Client: The target is Butyrophilin 3 from Cypriniformes.
Target sequence: MKFICVTLLIISGITDSRSEQYKVVGPTDPVFAAAGEDVILPCSVKPNISVVDMRVEWFRPDLKDSQVHLYDDHVDKYTDQIQSYRGRTELNNQELQRGNASLKLSSVRVSDEGRYKCFIQSKYQYDDTTVNVSVEGE
Starting binder, which is the first baseline: SREERQRRDRERLRRELFSDPKIQRLIREGDVEGGQLYITAFVMRNGKEDDKEFKDRVIREFKREFLRRAIRYALSQ

In silico complex, binder last:
């Protein structure tokens, strides 16, 4: 058992991209949005490696059904998306190649105000950042 | 205290995770990579304690438990 585990780790280290490390980075200040307009929720990785092969999940941790947007297996998935976000969320797939996972949120509502997490998971590691959204108007 | 809140959060997460039909299916299928990825996302999304070291520890613990259950199931077939 130990020799098999060590052998696999050595082989992985020789040909493996596991050493490729990243941090998920977002804004330190709140993002301000006007009700009825579109807003970008910034999120990227440092260094700017491709996240095309990763799971990118935007969620609101304070809500019970928390998923805002999911990109996984190279496609956007909507099965578990919060109903009020349907049709209003978009990642830019070309930007994923450059490590940019920013979310476009369209037709912003006052109920969109709150704390968001941008979670990015490869098969080797994971990280997240918090984006606070403040909504004005209606 | 923080330690008590973290213990309660871990216990709740364990109950919710291992009663989840998707995890139960992944255990039965022996899908170790899929289970490990699902566990990580589950804890990050559903954990109430915003402490990265705590979440990392919980994720490692649940991955070990998943593997134990998958092996146990496979041996019972």
């Amino acid at each position: 058992m130990k020799f098999i585990c060590v052998t696999l780790l050595i082989i992985s280290g020789i040909t493996d991209s596991r050493s490729e490390q990243y941090k998920v980075v977002g804004p330190t200040d709140p993002v301000f949005a006007a009700a009825g307009e579109d807003v970008i929720l910034p999120c990227s990785v440092k260094p700017n490696i491709s996240v095309v092969d990763m799971r990118v999940e935007w969620f609101r941790p304070d809500l019970k059904d928390s998923q805002v947007h999911l990109y996984d297996d190279h496609v956007d998935k909507y099965t578990d998306q919060i109903q009020s976000y349907r049709g209003r969320t978009e990642l830019n797939n070309q930007e994923l190649q450059r490590g940019n996972a920013s979310l476009k949120l369209s037709s912003v509502r006052v109920s969109d105000e709150g704390r968001y997490k941008c979670f990015i998971q490869s098969k080797y590691q994971y990280d997240d950042t918090t984006v606070n959204v403040s909504v004005e108007g209606e | 205290s923080r330690e008590e809140r973290q213990r309660r959060d871990r216990e709740r997460l364990r109950r919710e995770l291992f009663s989840d039909p998707k995890i139960q299916r992944l255990i039965r299928e022996g899908d170790v990579e899929g289970g490990q990825l699902y566990i990580t996302a589950f804890v990050m999304r559903n954990g109430k304690e915003d402490d990265k070291e705590f979440k990392d520890r919980v994720i490692r613990e649940f991955k070990r438990e998943f593997l134990r259950r998958a092996i146990r199931y496979a041996l019972s077939q």
The structures, and every statement here about binding, come from computer prediction, not from measurement. If we make the replacement Lys52 to Arg on the binder, do we lose affinity?

Consultant: No, we are predicted to gain it, and this candidate becomes the baseline. Lys52, on helix 4, forms a salt bridge with target Asp127. Arg52 keeps that bridge, packs against target Tyr126 and hydrogen-bonds to that residue's backbone. The likely benefit is extra contact without loss of the positive charge.

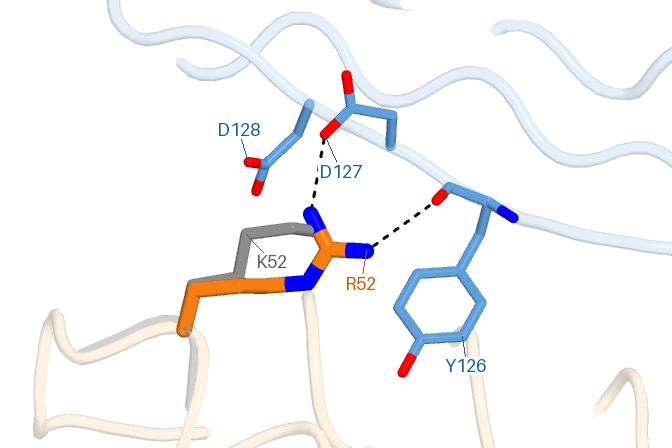
Binder Lys52 to Arg, old side chain gray and new one orange, near target Tyr126, Asp127 and Asp128 in blue. The close-ups each come from a single predicted structure, whose polar contacts are dashed; the text counts only contacts that most of the models share.

Client: Does Val32 to Ser, on helix 3 of the binder, do anything to binding at all?

Consultant: Yes, it is predicted to weaken it, so the baseline stays. Val32 packs against target Ser12. Ser32 only grazes Leu9, Ser12 and Gly13 of the target, and new packing of binder Ile71 on target Val6 doesn't make up the difference. A smaller, more polar side chain probably gives this patch too little to pack against.

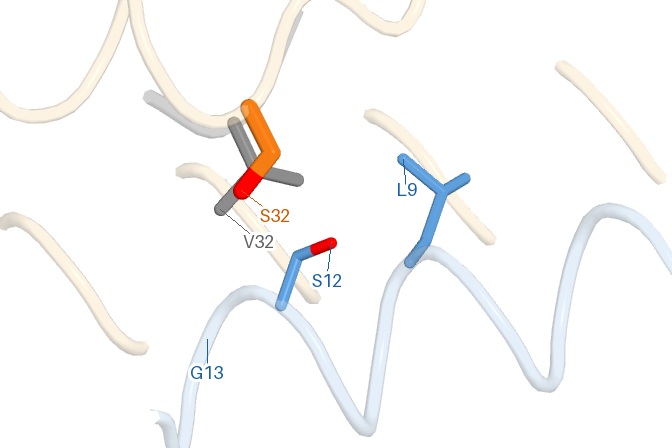
Binder Val32 to Ser, with target Leu9, Ser12 and Gly13.

Client: In the computational model, does pairing Leu37 to Glu with Arg52 to Lys tighten or loosen the complex with the target?

Consultant: It loosens the predicted complex by a large margin, and the baseline is kept. On helix 3, Leu37 packs on target Gln121 and hydrogen-bonds to it through its own backbone. Glu37 keeps only the backbone bond. Lys52 holds the salt bridge with target Asp127 but loses both contacts with Tyr126, and binder Arg45 no longer packs on target Phe59. Swapping a greasy side chain for a charged one may cost packing at 37, but this pair cannot divide the blame.

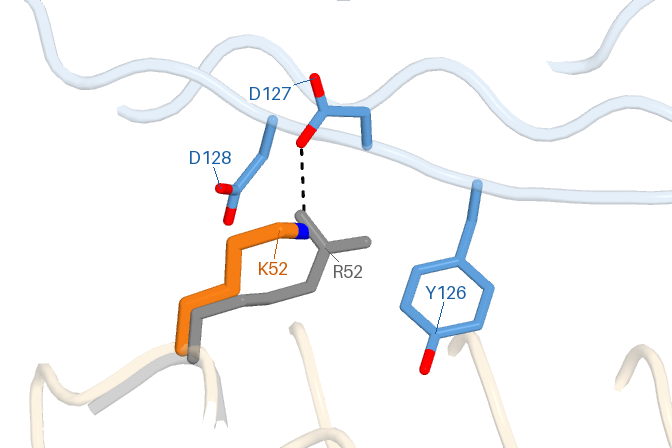
Binder Arg52 to Lys, with target Tyr126, Asp127 and Asp128.

Client: Had the designers chosen Arg45 to Lys together with Arg52 to Lys, would the binder have held onto the target more firmly?

Consultant: No, about as firmly as before, according to the prediction; the baseline doesn't change. Arg45, on helix 3, bridges to target Glu57 and packs on Phe59, but sits near the like-charged Arg55. Lys45 keeps both favorable contacts without that close like charge. Lys52 keeps its bridge to target Asp127 and gives up its Tyr126 contacts. Both positions stay positively charged, which probably explains the small net effect.

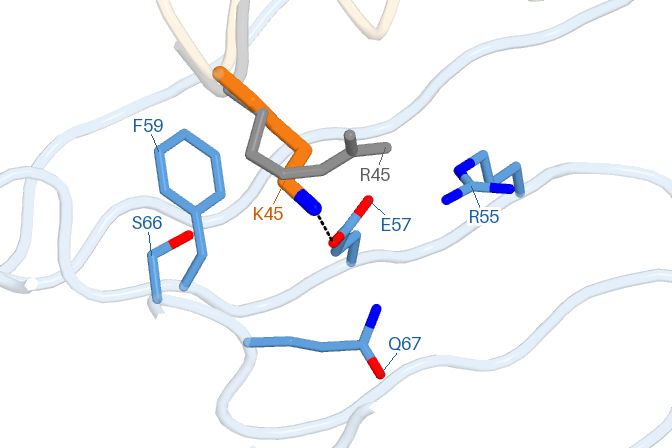
Binder Arg45 to Lys, with target Arg55, Glu57, Phe59, Ser66 and Gln67.

Client: Could you advise me whether Ala41 to Phe weakens or strengthens the grip of this binder on the target?

Consultant: It weakens the predicted grip severely, so the baseline stands. Ala41, on helix 3, packs on target Phe119. With Phe41 the model cannot settle on a reliable placement, so there are no new contacts to read. The much larger ring may simply not fit where alanine does.

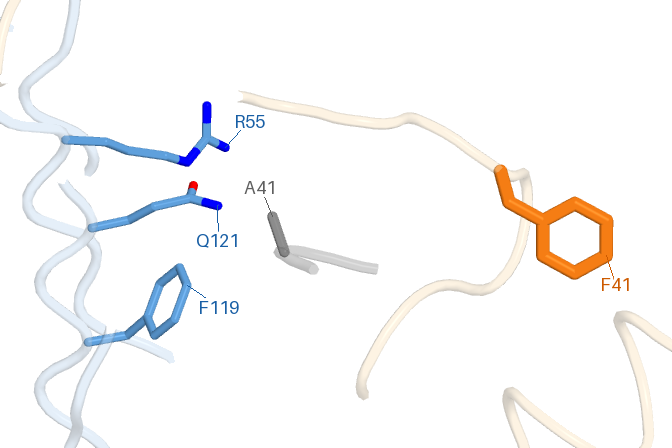
Binder Ala41 to Phe, laid onto the earlier design's pose, with target Arg55, Phe119 and Gln121.

Client: If we make Arg45 to Leu and Arg52 to Gln together, do we lose affinity?

Consultant: Yes, predicted affinity falls sharply, and the baseline remains. Arg45 bridges to target Glu57, and Arg52 to target Asp127. Neither leucine nor glutamine carries a charge, so neither can replace those bridges. That is a plausible reason, though the predicted pose is too uncertain to show new contacts and the two replacements are not separated.

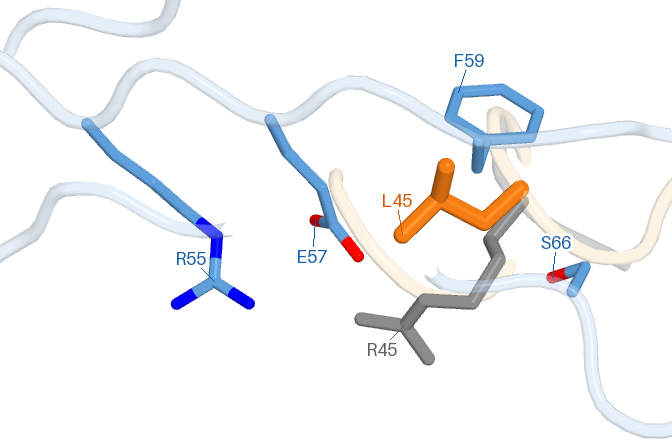
Binder Arg45 to Leu, laid onto the earlier design's pose, with target Arg55, Glu57, Phe59 and Ser66.

Client: Does the combination of Glu33 to Phe and Leu37 to Ile do anything to binding at all?

Consultant: Yes, it is predicted to weaken it greatly; the baseline is unchanged. Glu33, on helix 3, just grazes target Lys123, while Leu37 packs on target Gln121 and makes its backbone hydrogen bond there. The variant yields no trustworthy arrangement. Phe33 removes a negative charge near a lysine, but the old contacts are too slight to explain so large a drop.

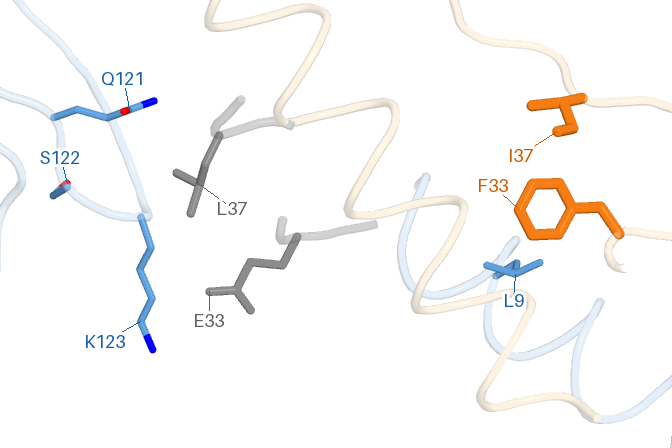
Binder Glu33 to Phe and Leu37 to Ile, laid onto the earlier design's pose, with target Leu9, Gln121, Ser122 and Lys123.

Client: In the computational model, do Thr40 to Lys and Asp56 to Val tighten or loosen the complex with the target?

Consultant: They loosen the modelled complex badly, and the baseline holds. Thr40, on helix 3, packs on target Phe119, Gln121 and Tyr126; Asp56, on helix 4, hydrogen-bonds to target Tyr126. No dependable pose emerges for the variant. Lys40 would put a charge among packing contacts, and Val56 has no polar side chain to replace the hydrogen bond. Either could contribute, and nothing here tells them apart.

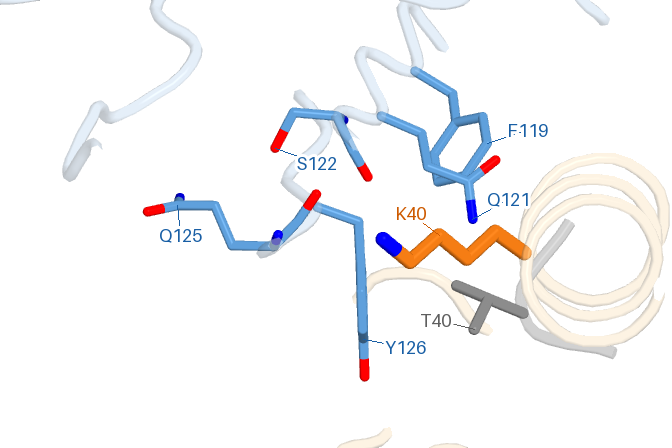
Binder Thr40 to Lys, laid onto the earlier design's pose, with target Phe119, Gln121, Ser122, Gln125 and Tyr126.

Client: Had the designers chosen Arg45 to Tyr alone, would the binder have held onto the target more firmly?

Consultant: No, far less firmly, by the prediction, so the baseline is retained. Arg45 pairs its charge with target Glu57 and packs on Phe59. Tyr45 offers an aromatic ring but no positive charge, and the model finds no convincing way to place the complex. Losing the partner for Glu57 is the likeliest cost.

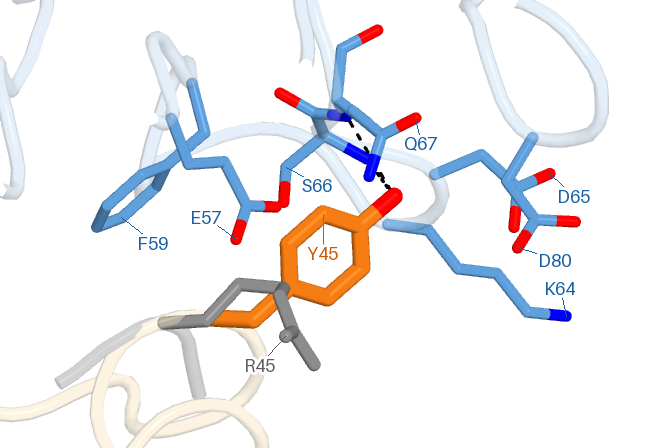
Binder Arg45 to Tyr, with target Glu57, Phe59, Lys64, Asp65, Ser66, Gln67 and Asp80.

Client: Could you tell me whether Val32 to Tyr plus Arg45 to Asn weakens or strengthens the grip of this binder on the target?

Consultant: It weakens the predicted grip heavily, and the baseline stays in place. Val32 packs on target Ser12; Arg45 bridges to target Glu57 and packs on Phe59. The new pose is too doubtful to interpret. Asn45 is polar but uncharged, so the lost bridge is a reasonable suspect, while the share due to the bulkier Tyr32 remains unknown.

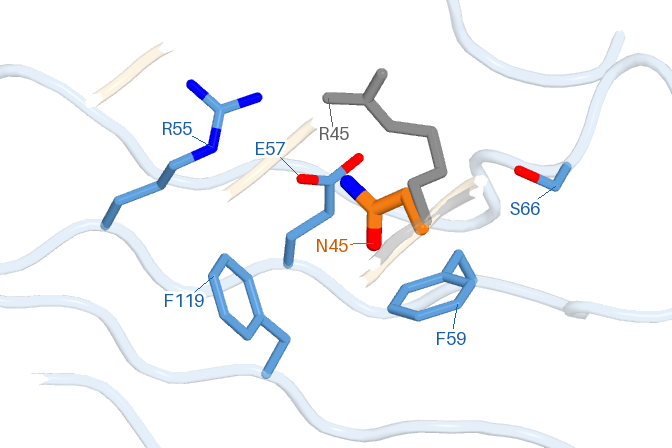
Binder Arg45 to Asn, laid onto the earlier design's pose, with target Arg55, Glu57, Phe59, Ser66 and Phe119.

Client: If we make Asp50 to Thr and Leu67 to Pro, do we lose affinity?

Consultant: Yes, a large loss is predicted; the baseline carries on. Asp50, in a loop, bridges to target Arg115 and Lys117, and Leu67, on helix 4, packs on target Gly13. The model reaches no firm pose for the variant. Thr50 has no negative charge to offer those two basic residues, which probably hurts, but Pro67 may be just as responsible.

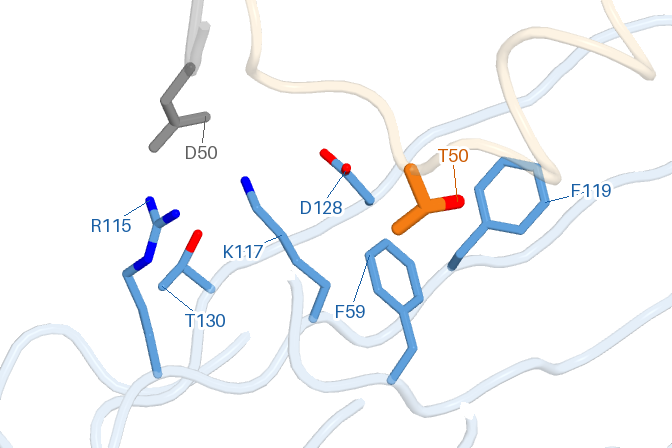
Binder Asp50 to Thr, laid onto the earlier design's pose, with target Phe59, Arg115, Lys117, Phe119, Asp128 and Thr130.

Client: Does the triple replacement Leu37 to Phe, Arg45 to Lys and Arg52 to Lys do anything to binding at all?

Consultant: Yes, it is predicted to strengthen it, and this candidate becomes the new baseline. Phe37 keeps the backbone hydrogen bond to target Gln121 and packs on both Gln121 and Arg55. Lys45 keeps its bridge to Glu57 and packs on Glu57 and Phe59. Lys52 bridges to target Asp127 and Asp128 and hydrogen-bonds to the backbone of Asp128. The two lysines alone were predicted to be neutral on the same baseline, so the larger aromatic side chain at 37 is the likely source of the gain.

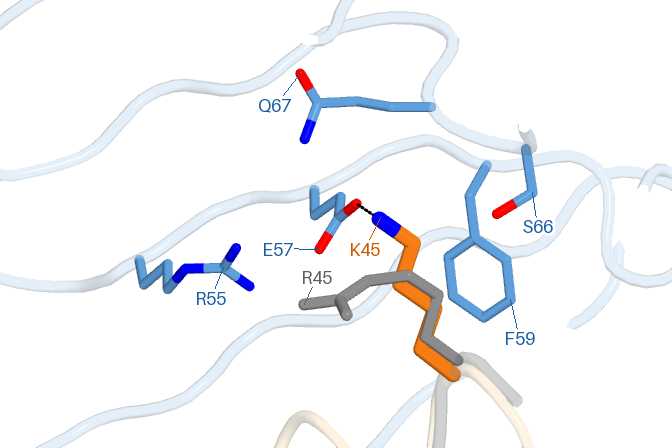
Binder Arg45 to Lys, with target Arg55, Glu57, Phe59, Ser66 and Gln67.

Client: In the computational model, does Ala74 to Met, on helix 4, tighten or loosen the complex with the target?

Consultant: Neither; the predicted strength is about the same, and the baseline is kept. Ala74 only brushes target Lys2, Val6 and Leu9. Met74 packs on Cys5, Val6 and Leu9, and binder Ile71 also gains packing on Val6. The contacts look richer, yet they don't explain why no benefit is predicted.

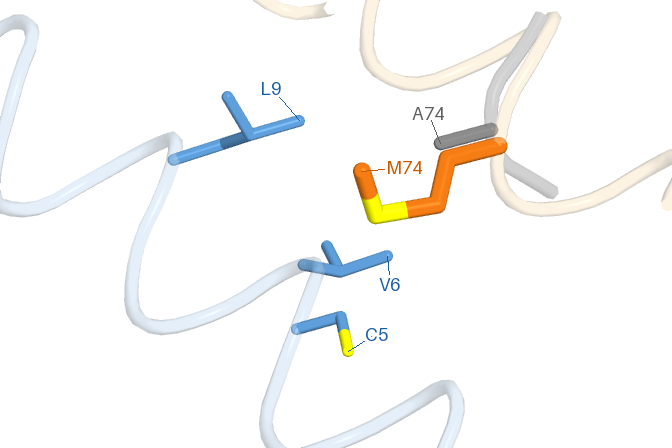
Binder Ala74 to Met, with target Cys5, Val6 and Leu9.

Client: Had the designers chosen Thr40 to Pro with Lys45 to Arg and Lys52 to Arg, would the binder have held onto the target more firmly?

Consultant: No, much less firmly, the model predicts, so the baseline remains. Thr40 packs on target Gln121 and Tyr126, Lys45 bridges to Glu57, and Lys52 bridges to Asp127 and Asp128. The variant has no pose worth reading. An earlier baseline carried arginine at both 45 and 52, so Pro40 is the stronger suspect, though it isn't tested alone.

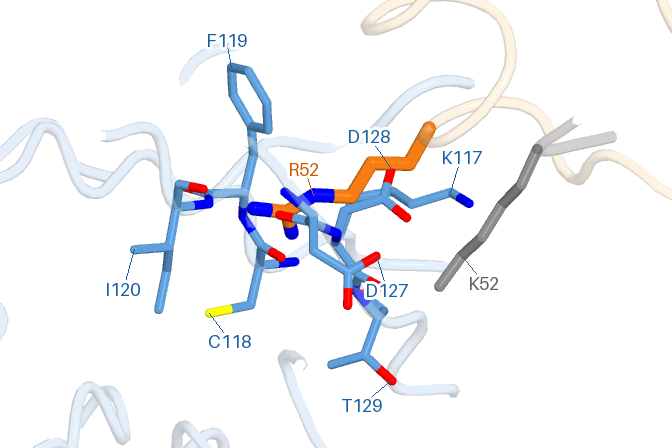
Binder Lys52 to Arg, laid onto the earlier design's pose, with target Lys117, Cys118, Phe119, Ile120, Asp127, Asp128 and Thr129.

Client: Could you say whether Phe37 to Met and Lys45 to Glu weaken or strengthen the grip of this binder on the target?

Consultant: They weaken the predicted grip drastically; the baseline stands. Met37 keeps the backbone bond to target Gln121 and packs on Gln121 and Ser122, but no longer on Arg55. Glu45 loses the bridge to Glu57 and the packing on Phe59, and now sits near Glu57 with the same charge. That repulsion is a likely cause, though Met37 may add to it. Elsewhere, binder Thr40 gains packing on Phe119, Met44 loses Tyr126, and Lys52 loses its hydrogen bond to Asp128's backbone.

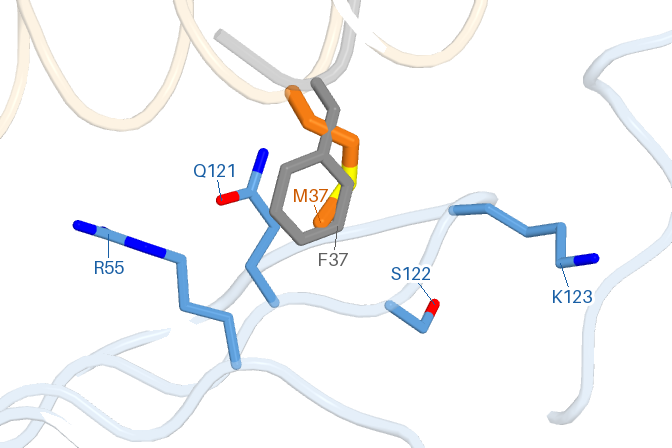
Binder Phe37 to Met, with target Arg55, Gln121, Ser122 and Lys123.

Client: If we make Asp50 to Asn, Lys52 to Glu and Leu75 to Tyr, do we lose affinity?

Consultant: Yes, predicted affinity drops steeply, and the baseline is unchanged. Asp50 bridges to target Arg115 and Lys117; Lys52 bridges to Asp127 and Asp128. Leu75, on helix 4, packs on target Val6 and makes a backbone hydrogen bond to Lys2. Asn50 removes one charge and Glu52 reverses another beside two acidic residues, a probable reason for the loss. With no clear pose, Tyr75's part stays open.

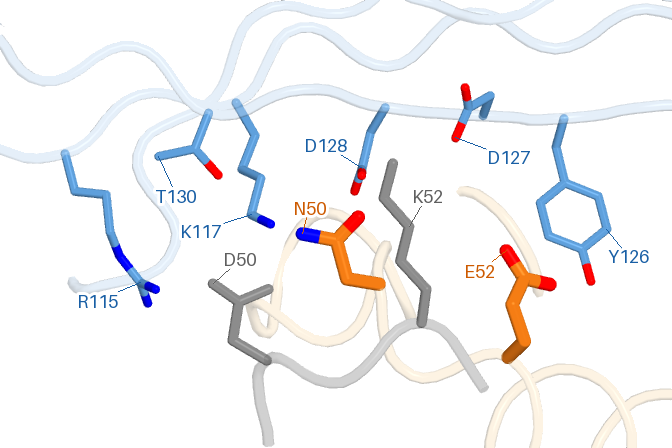
Binder Asp50 to Asn and Lys52 to Glu, laid onto the earlier design's pose, with target Arg115, Lys117, Tyr126, Asp127, Asp128 and Thr130.

Client: Do Phe37 to Glu and Ala41 to Trp do anything to binding at all?

Consultant: Yes, they are predicted to weaken it greatly, so the baseline holds. Glu37 keeps the backbone bond to target Gln121 but loses the packing on Arg55 and Gln121. Trp41 swaps packing on Phe119 for a hydrogen bond to Glu57. Binder Gln36 gains a hydrogen bond to target Asp16, while Lys52 loses both contacts with Asp128. The lost aromatic packing at 37 probably matters, but the bulk of Trp41 can't be ruled out.

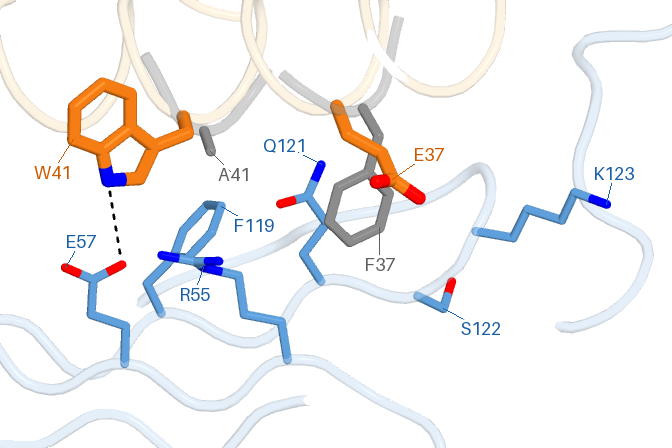
Binder Phe37 to Glu and Ala41 to Trp, with target Arg55, Glu57, Phe119, Gln121, Ser122 and Lys123.

Client: In the computational model, do Thr40 to Ile and Phe42 to Tyr tighten or loosen the complex with the target?

Consultant: They tighten the predicted complex, and this candidate becomes the baseline. Ile40 packs on target Gln121 and Tyr126, just as Thr40 does, and residue 42, also on helix 3, has no steady target contact before or after. A greasier side chain at 40 may suit that packing better, but the contacts don't show it, and the two replacements come together.

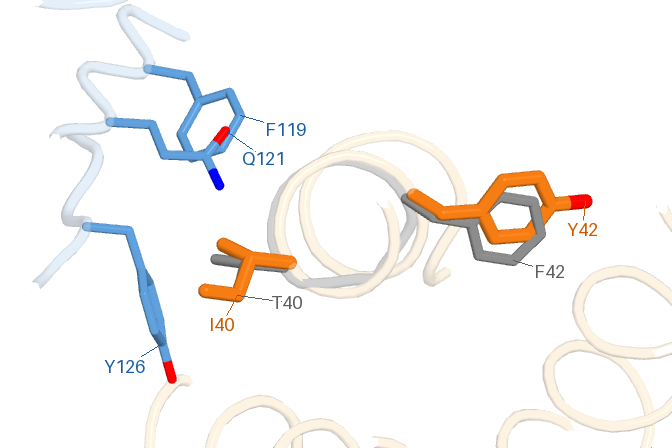
Binder Thr40 to Ile and Phe42 to Tyr, with target Phe119, Gln121 and Tyr126.

Client: Had the designers chosen Phe37 to Ser and Ser76 to Gln, would the binder have held onto the target more firmly?

Consultant: No, less firmly, by the prediction, and the baseline stays. Ser37 keeps the backbone bond to target Gln121 and adds another hydrogen bond to it, but the packing on Arg55 and Gln121 is gone. Residue 76 merely touches target Lys2 either way, and binder Asp56 gains packing on Tyr126. Losing the large aromatic side chain at 37 is the likelier cause.

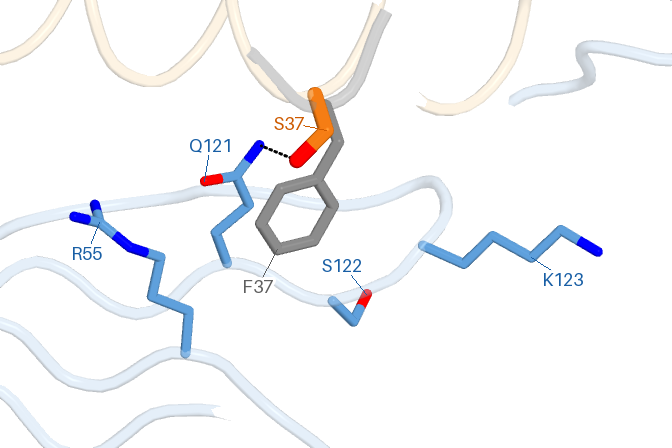
Binder Phe37 to Ser, with target Arg55, Gln121, Ser122 and Lys123.

Client: Which candidate is the overall best, then?

Consultant: The one that brought in Ile40 and Tyr42. It also carries Phe37 and Lys45, has the original Lys52, and is predicted to bind far better than the starting design.
Final binder sequence: SREERQRRDRERLRRELFSDPKIQRLIREGDVEGGQFYIIAYVMKNGKEDDKEFKDRVIREFKREFLRRAIRYALSQ

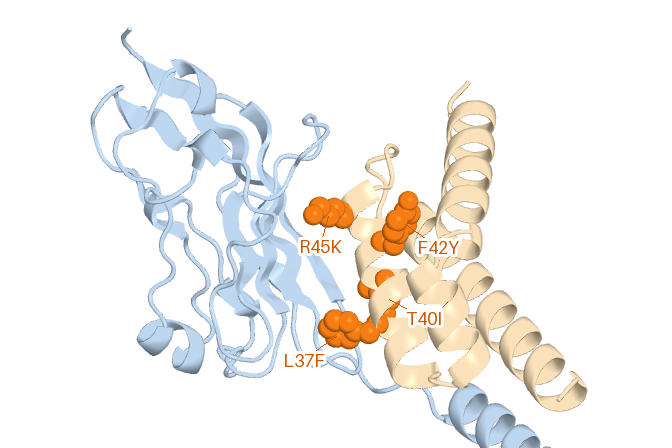
The whole final complex, target pale blue and binder pale orange, with side chains that differ from the start as orange spheres.

Client: What does this target want from a binder?

Consultant: The predictions favor charges that match the target's. Position 45 wants a positive side chain facing Glu57: lysine and arginine are both tolerated, while tyrosine alone, and leucine, asparagine or glutamate in combinations, all do far worse. Position 52 likewise wants lysine or arginine near Asp127 and Asp128. Position 50 seems to want aspartate for Arg115 and Lys117, though both replacements there came with others.

Between these charges, the predictions favor packing. Phenylalanine looks best at 37, against Arg55 and Gln121; serine, methionine and glutamate there all accompany losses, even with the backbone bond to Gln121 intact. Isoleucine at 40 is promising beside Gln121 and Tyr126, with its credit shared with Tyr42. Position 41 should stay small, since phenylalanine alone is predicted to be very harmful. Valine suits 32 better than serine.

Avoid uncharged or acidic side chains at 45 and 52, and be wary of proline at 40 or 67, where the evidence is suggestive but mixed with other replacements. Extra contacts are no guarantee either: Met74 adds several with no predicted gain.